# Reshaping a nanobody against a nuclear transport factor 2 family protein

Our starting design was a nanobody that sat across a patch of helices and loops on its target, a nuclear transport factor 2 family protein from Rhodobacterales. Nothing here was measured: structures and binding effects alike were computed.

Target: MTVLGPLARQVAEMEAALGQQEWGRAAEFLSPDIRYVVGGQEPRYGIAGIRDYMAAQSAVVEWVGHDLLASVETADMVVIEVISRFCRVSDRRPLALPCTDIYRFGDGVIRDWRVYADLAAIGLGRPE

Starting nanobody: QVQLQESGGGLVQPGGSLRLSCAASGFTISGLVLRWYRQAPGEEREFVAFISKAGDRTNYADSVKGRFTISRDNGKNTLYLQMNSLKPEDTAVYFCVATDKYGDTSWGQGTQVTVSS

Predicted complex (target, then binder):
């Protein structure tokens, strides 16, 4: 069982808000100019960038939850290891994807969020 | 889309005080996450202060802690920044920033604060 430090608890609250599409609540934890990078894709900026990516993702896979495996926290960084669980929209197939999320904090909010995962395994690749 | 209007900037001597206001139109502020940012000439915009939607949680940049106070007044639909013990390094354009329930973020046009002896 992983005990979360104070920054990781903020990440968990932010992620819970995003999962419920409660953008106003999620924004309390995010810089309005947050940098969001998924794999090797071009960076997206702002809360709208995260929202737009998640909307595009939901057309391919429905997120159904995740299992927390590990959390590492420094003074200004949180690394979260999870198994993300999806249901593929086209055929309802359950999918599980190991993910690592790296959050960097500045001025008490998340300013940089990077997602490292094999997105091709769930049909989310870099656009060709 | 939220429209934001800052006011209350001006010229002040070091050690002085100012109170900035930000009025929102189109929505009540109770539905918005609100922040202050500032930008000095030739620099990137810098976080100053945050207040939660409920008003029960605040956060400040280290450079302003203990001197600046963010607050909101639901009855007047207005966000405030009380700035005390002002220093020349506080000279900047101050922006009100709002994020609505859809994740859309809006910036005001800014109000100039100049701290000069």
């Amino acid at each position: 069982m992983t005990v979360l430090g104070p920054l990781a608890r903020q990440v968990a609250e932010m992620e819970a808000a995003l999962g419920q599409q409660e953008w106003g609540r999620a924004a309390e934890f995010l810089s309005p100019d947050i940098r969001y990078v998924v794999g090797g894709q071009e960076p997206r900026y702002g809360i709208a960038g995260i929202r737009d990516y998640m909307a595009a993702q939901s057309a391919v896979v429905e997120w159904v939850g995740h299992d927390l495996l590990a959390s590492v926290e420094t003074a200004d960084m949180v690394v979260i290891e999870v198994i993300s669980r999806f249901c593929r929209v086209s055929d309802r197939r359950p999918l599980a994807l190991p993910c690592t999320d790296i959050y960097r904090f500045g001025d008490g909010v998340i300013r940089d969020w990077r997602v490292y995962a094999d997105l091709a395994a769930i049909g989310l690749g870099r656009p060709e | 889309q939220v429209q934001l209007q800052e006011s209350g900037g001006g010229l002040v001597q070091p050690g002085g005080s100012l109170r900035l206001s930000c009025a929102a139109s189109g929505f009540t502020i109770s539905g918005l996450v609100l922040r202050w940012y500032r930008q000095a000439p030739g620099e990137e915009r810098e976080f100053v202060a945050f207040i939660s939607k409920a008003g029960d949680r605040t956060n400040y940049a280290d450079s302003v802690k203990g001197r600046f106070t963010i607050s909101r007044d639901n009855g007047k639909n207005t966000l405030y920044l009380q700035m005390n013990s002002l220093k020349p390094e506080d000279t900047a354009v101050y922006f009100c920033v709002a994020t609505d329930k859809y994740g859309d973020t809006s910036w005001g046009q800014g109000t100039q604060v100049t701290v000069s002896s």

Let us look at how they met, numbering each chain sequentially. In CDR1, Arg35 hydrogen-bonded to the target backbone. CDR2 gathered around target Glu28, CDR3 reached target Arg51, and framework residues Tyr37 and Phe47 rested against target Pro32 and Asp107, respectively. Each design was made from the best so far, the baseline, and every mutation was in the nanobody.

## p.Phe50His and p.Tyr102Val

Phe50 lay against target Glu28, while Tyr102 hydrogen-bonded through its backbone to target Arg51. Predicted affinity was essentially unchanged, so the baseline stayed. His50 only grazed Glu28, but Val102 kept the bond, which needed no particular side chain. A new backbone bond between binder Lys101 and target Gly24 may have compensated.

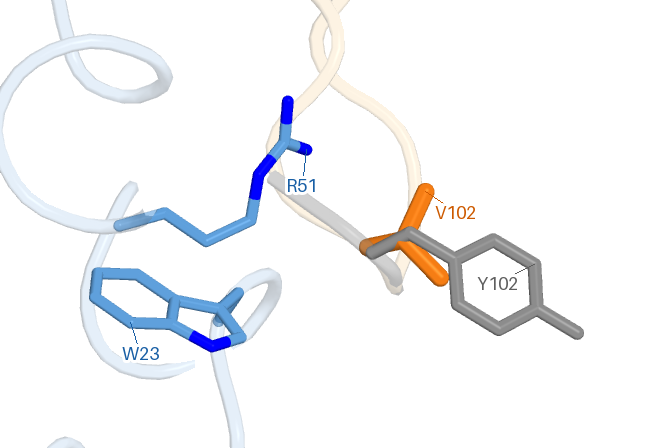
Here is p.Tyr102Val, old side chain gray and new orange, with target Trp23 and Arg51 in blue. These views use one predicted model apiece and draw its polar contacts as dashes; the description keeps to bonds found in a majority of the models.

## p.Phe50Arg, p.Ser52Asn and p.Asp104Tyr

Phe50 and, faintly, Ser52 touched target Glu28; Asp104 formed a salt bridge with target Arg51. These mutations were predicted to be severely damaging. No reliable pose emerged, though losing the charge pair plausibly contributed.

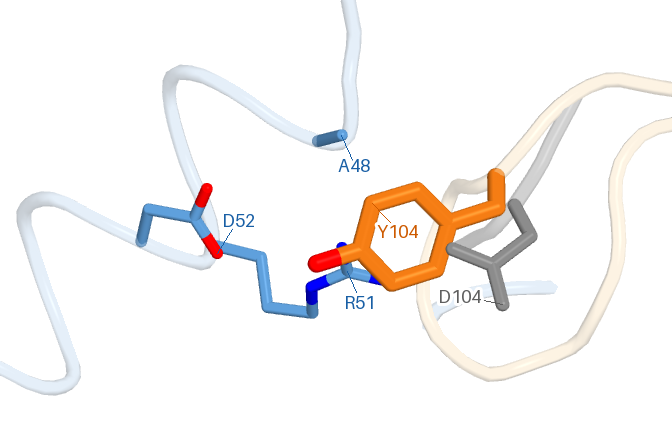
The p.Asp104Tyr mutation is overlaid on the baseline pose near target Ala48, Arg51 and Asp52.

## p.Phe50Tyr, p.Arg57Ile and p.Gly103Phe

Phe50 met target Glu28, which Arg57 held by both charge and backbone. Gly103 skimmed target Trp23, Ile47, Ala48 and Arg51. Predicted affinity was far lower, and the nanobody's placement became uncertain. Losing the salt bridge or crowding position 103 could have been responsible.

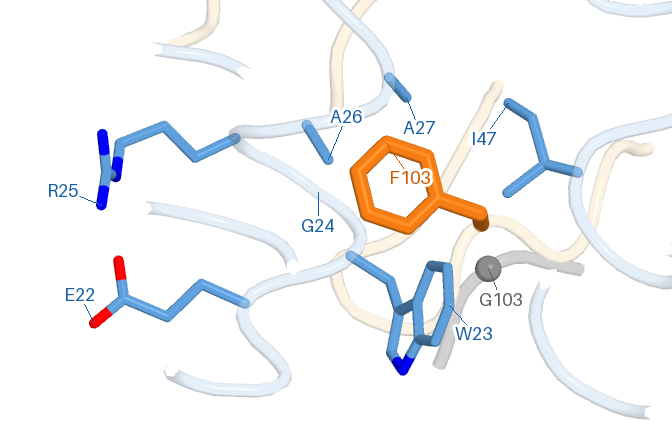
On the baseline pose, p.Gly103Phe appears beside target Trp23, Gly24, Ala27 and Ile47.

## p.Leu32Phe, p.Lys53Gly and p.Ala54Ser

Leu32 and Ala54 had no lasting target contact, whereas the Lys53 backbone bonded to target Glu28. The trio was predicted to be tolerated, without displacing the baseline. Positions 32 and 54 stayed disengaged, Gly53 merely brushed Glu28, and binder Asn59 lost its bond to target Asp107. The contacts did not explain why these losses cost so little.

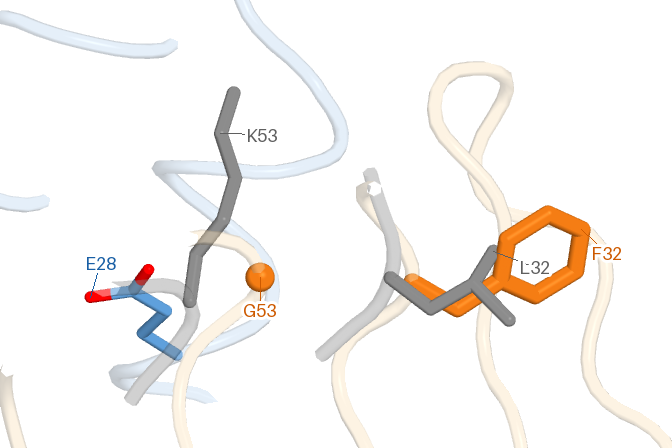
Both p.Lys53Gly and p.Leu32Phe are shown with target Glu28.

## p.Val33Tyr, p.Arg57His and p.Thr99Leu

Val33 and Arg57 engaged target Glu28, and Thr99 leaned on target Ala27. This design was far inferior by the score and had no dependable pose. Histidine, shorter and mostly neutral, probably replaced arginine poorly, although added bulk at 33 and 99 was also suspect.

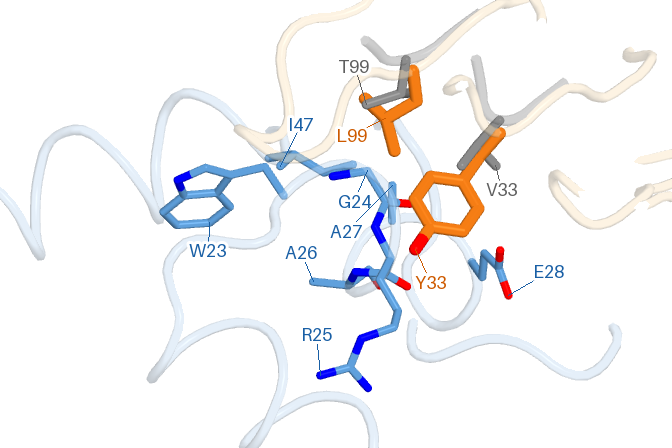
An overlay on the baseline pose shows p.Val33Tyr and p.Thr99Leu around target Ala27, Glu28 and Ile47.

## p.Arg35Leu, p.Arg57Asn and p.Asp104Lys

Arg35 bonded to the backbone of target Ala27 and Leu30; Arg57 and Asp104 paired with target Glu28 and Arg51. Replacing them was predicted to diminish binding sharply. No trustworthy complex remained to inspect, but leucine's side chain could not donate hydrogen bonds, and lysine may have repelled Arg51.

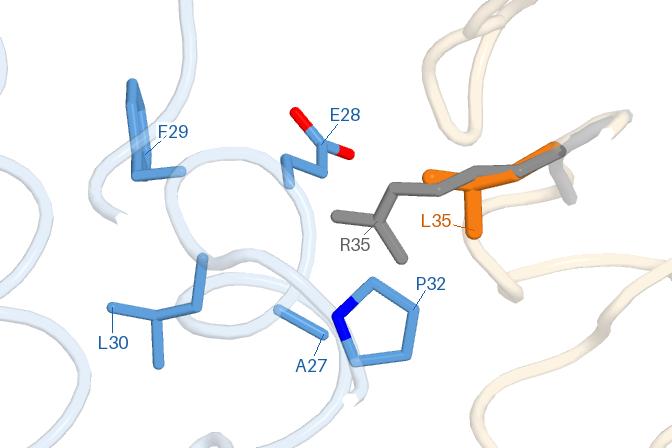
Placed on the baseline pose, p.Arg35Leu is seen with target Ala27, Leu30 and Pro32.

## p.Ser52Val, p.Asn59Val and p.Asp100Ile

Asn59 bonded to the backbone of target Asp107. Ser52 grazed target Glu28, as Asp100 did target Trp23 and Gly24. The mutations were expected to hurt badly, and the pose was unresolved. Perhaps three hydrophobic side chains suited these polar positions poorly.

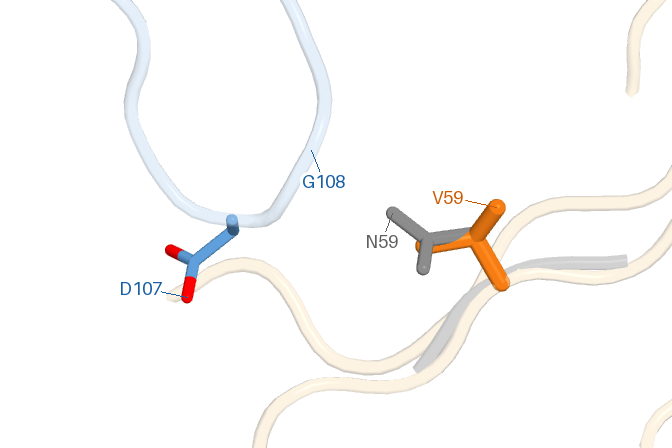
Target Asp107 and Gly108 accompany p.Asn59Val, superimposed on the baseline pose.

## p.Gly103Ala

Gly103, you will recall, only skimmed target Trp23, Ile47, Ala48 and Arg51. Adding a methyl group was predicted to boost binding, and this became the baseline. Ala103 nestled against Trp23, Ile47 and Arg51 and made a backbone-to-backbone hydrogen bond with Ala48. The methyl probably filled a small hollow and may have steadied the loop.

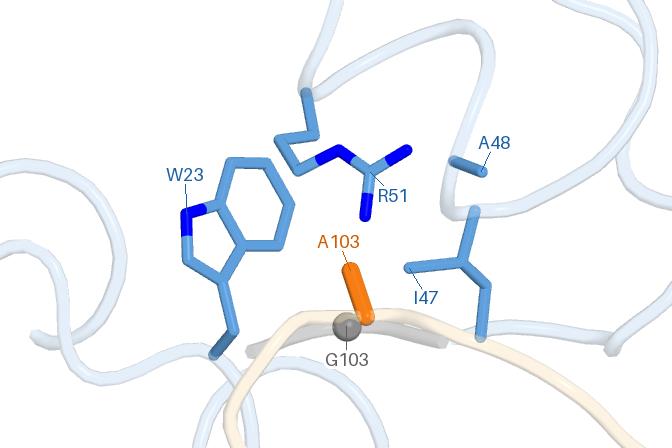
Here p.Gly103Ala sits among target Trp23, Ile47, Ala48 and Arg51.

## p.Asn59His and p.Asp104Glu

Asn59 reached the backbone of target Asp107, and Asp104 paired with target Arg51. Predicted affinity was higher, so both mutations joined Ala103 in the baseline. His59 lay against target Asp107 and Gly108 and bonded to both backbones, while Glu104 preserved the salt bridge. The ring's broader contact was a likely reason, but neither mutation was tried alone.

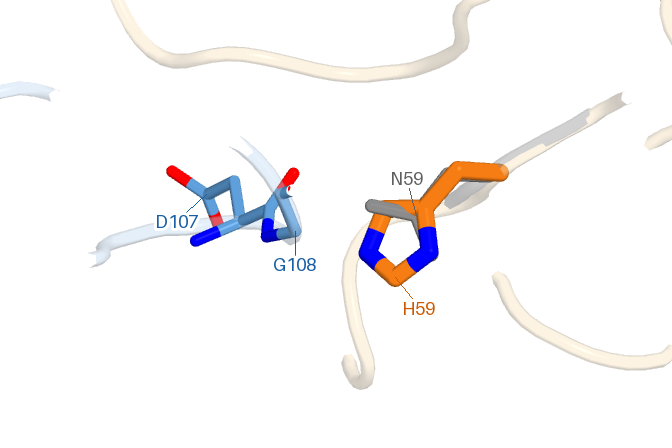
This view shows p.Asn59His beside target Asp107 and Gly108.

## p.Lys101Glu and p.Ala103Gly

Lys101 brushed target Trp23 and Gly24; Ala103 pressed against target Trp23, Ile47 and Arg51. By the score, this pair was far inferior. Glu101 made a backbone bond with Gly24, but Gly103 gave up the packing, and binder Lys53 lost its bond to target Glu28. That fitted a role for the methyl, though the charge reversal could also have mattered.

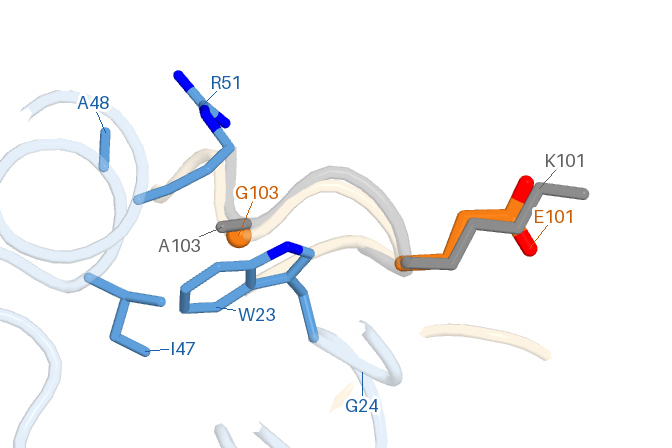
Target Trp23, Gly24, Ile47 and Arg51 are drawn with p.Ala103Gly and p.Lys101Glu.

## p.Arg35Val and p.Thr99Met

Arg35 spanned target Ala27, Leu30 and Pro32, and Thr99 also touched Ala27. The combination was predicted to be highly damaging. The nanobody could not be placed with confidence, possibly because valine removed arginine's hydrogen bonds or methionine needed too much room.

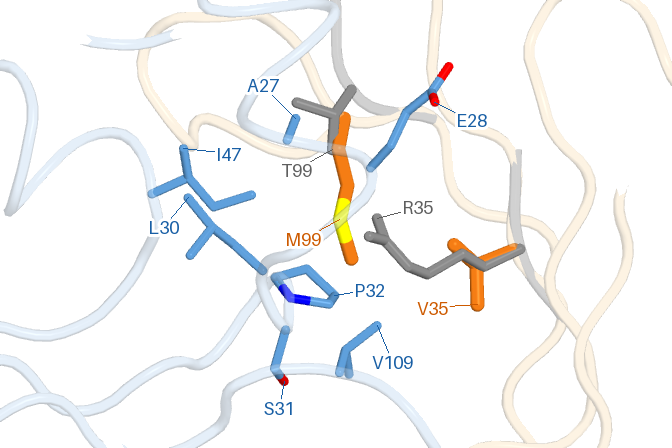
Laid over the baseline pose, p.Arg35Val and p.Thr99Met appear near target Ala27, Leu30, Pro32 and Ile47.

## p.Lys101Pro

Lys101 had only glancing contact with target Trp23 and Gly24. Proline was predicted to be tolerated, leaving the baseline in place. It touched the same residues just as lightly, suggesting that the lysine side chain contributed little.

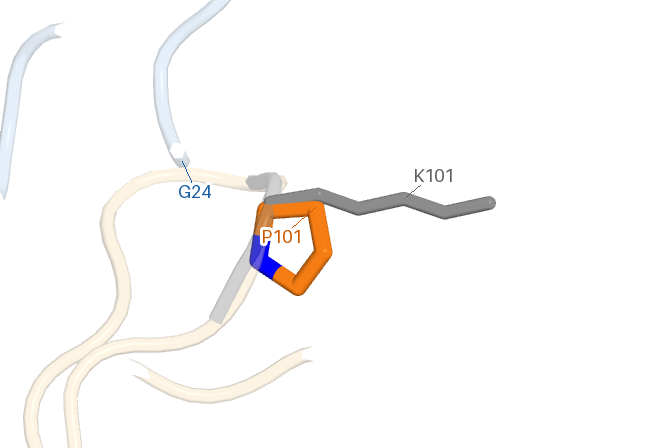
Here p.Lys101Pro is shown next to target Gly24.

## p.Arg35Tyr

Arg35 held the backbone of target Ala27 and Leu30 and lay along target Pro32. With tyrosine, predicted affinity was lower. Yet those contacts survived, binder Tyr37 gained a bond to target Ser31, and binder Thr99 reached target Ile47. Binder His59 did lose its bond to target Asp107; that, or the missing positive charge, may have outweighed the gains.

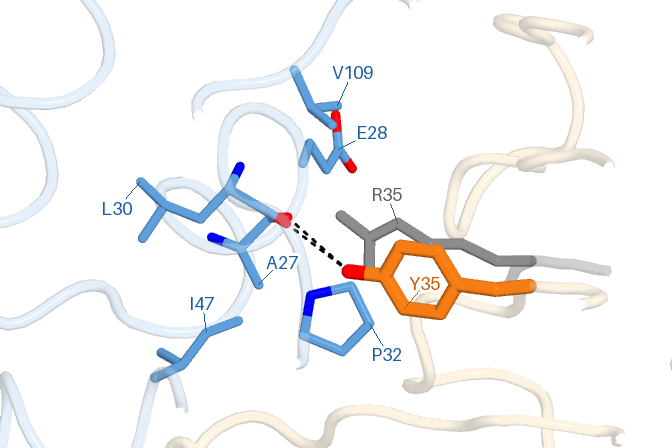
Target Ala27, Leu30, Pro32 and Ile47 surround p.Arg35Tyr.

## p.Arg35Lys

What about lysine, which kept arginine's charge at that same stretch of target backbone? It was predicted to diminish binding greatly. Lys35 still bonded to target Ala27 and Leu30 but no longer rested on Pro32. Binder Val33, Lys53 and His59 lost contacts with target Ala27, Glu28 and Asp107, respectively. Binder Trp107 met target Pro32, while binder Glu46 approached the like-charged target Asp107. Apparently charge was insufficient, and arginine's reach and flat tip helped seat the whole interface.

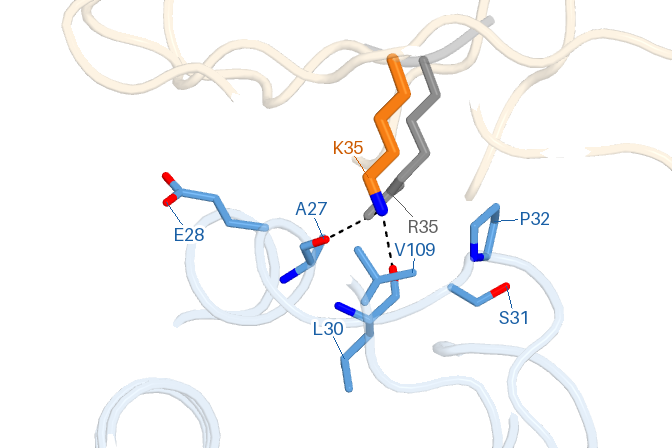
This close-up shows p.Arg35Lys with target Ala27, Glu28, Leu30 and Pro32.

## p.Thr99Ile, p.Tyr102His and p.Thr105Arg

Thr99 touched target Ala27, the Tyr102 backbone bonded to target Arg51, and Thr105 grazed target Pro32 and Ile47. Together, the mutations were expected to hurt severely. No convincing pose was found, so crowding by the threonines' larger replacements was only a guess.

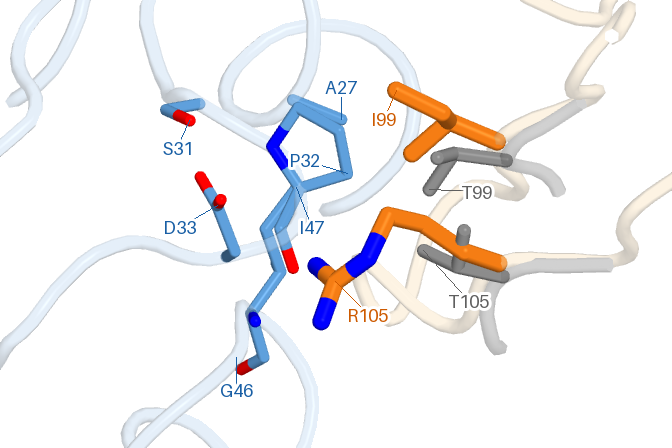
Mapped onto the baseline pose, p.Thr105Arg and p.Thr99Ile lie near target Ala27, Pro32 and Ile47.

## p.Phe50Gln, p.Lys53Pro and p.Tyr102Asn

Phe50 rested on target Glu28. Lys53 bonded to that glutamate through its own backbone and touched target Gly24, while the Tyr102 backbone held target Arg51. This set was predicted to be advantageous and became the baseline. Gln50 hydrogen-bonded to the Glu28 backbone, Pro53 kept only faint contact with Glu28, Asn102 retained the Arg51 bond, and binder Thr99 gained packing against target Ile47. The new bond or a stiffer CDR2 might have helped, but their effects were not separated.

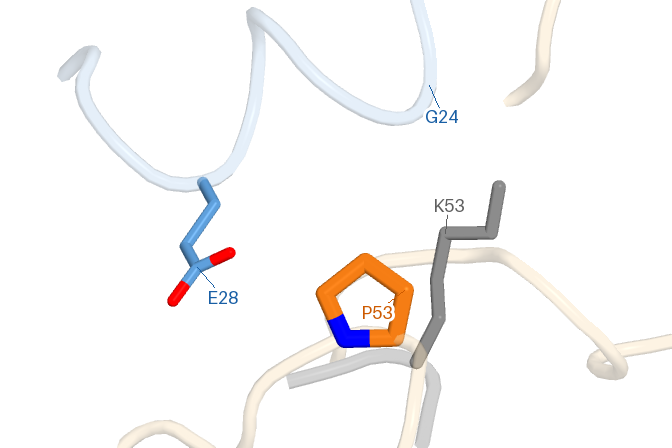
Here p.Lys53Pro appears with target Gly24 and Glu28.

## What the predictions favored

That last design was the best overall, with a confidently modelled interface and far higher predicted affinity than the start. It carried p.Phe50Gln, p.Lys53Pro, p.Asn59His, p.Tyr102Asn, p.Gly103Ala and p.Asp104Glu.

Final nanobody: QVQLQESGGGLVQPGGSLRLSCAASGFTISGLVLRWYRQAPGEEREFVAQISPAGDRTHYADSVKGRFTISRDNGKNTLYLQMNSLKPEDTAVYFCVATDKNAETSWGQGTQVTVSS

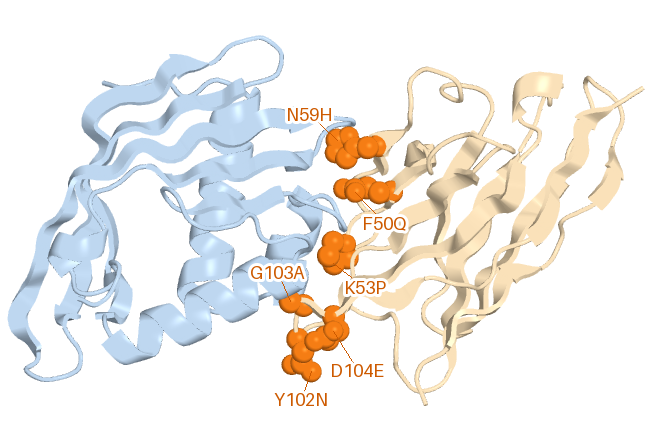
The whole complex shows the target in pale blue, the nanobody in pale orange and its mutated side chains as orange spheres.

So what did this target want? The predictions favored hydrogen-bond donors facing its exposed backbone: Arg35 for target Ala27 and Leu30 and, with less direct evidence, Gln50 for target Glu28 and His59 near target Asp107, although the histidine's contacts were not evident in the final model. They favored complementary charges, with Arg57 opposite target Glu28 and an acidic residue at 104 opposite target Arg51. For packing, they favored alanine at 103 against target Trp23 and Ile47, alongside compact Val33 and Thr99 and the unchanged aromatics Tyr37 and Phe47.

Binder positions 53, 101 and 102 accepted some variety. The predictions argued most clearly against replacing Arg35, even with lysine. From combined mutations, they also cautioned against breaking either salt bridge or adding large side chains at 33, 99 and 103.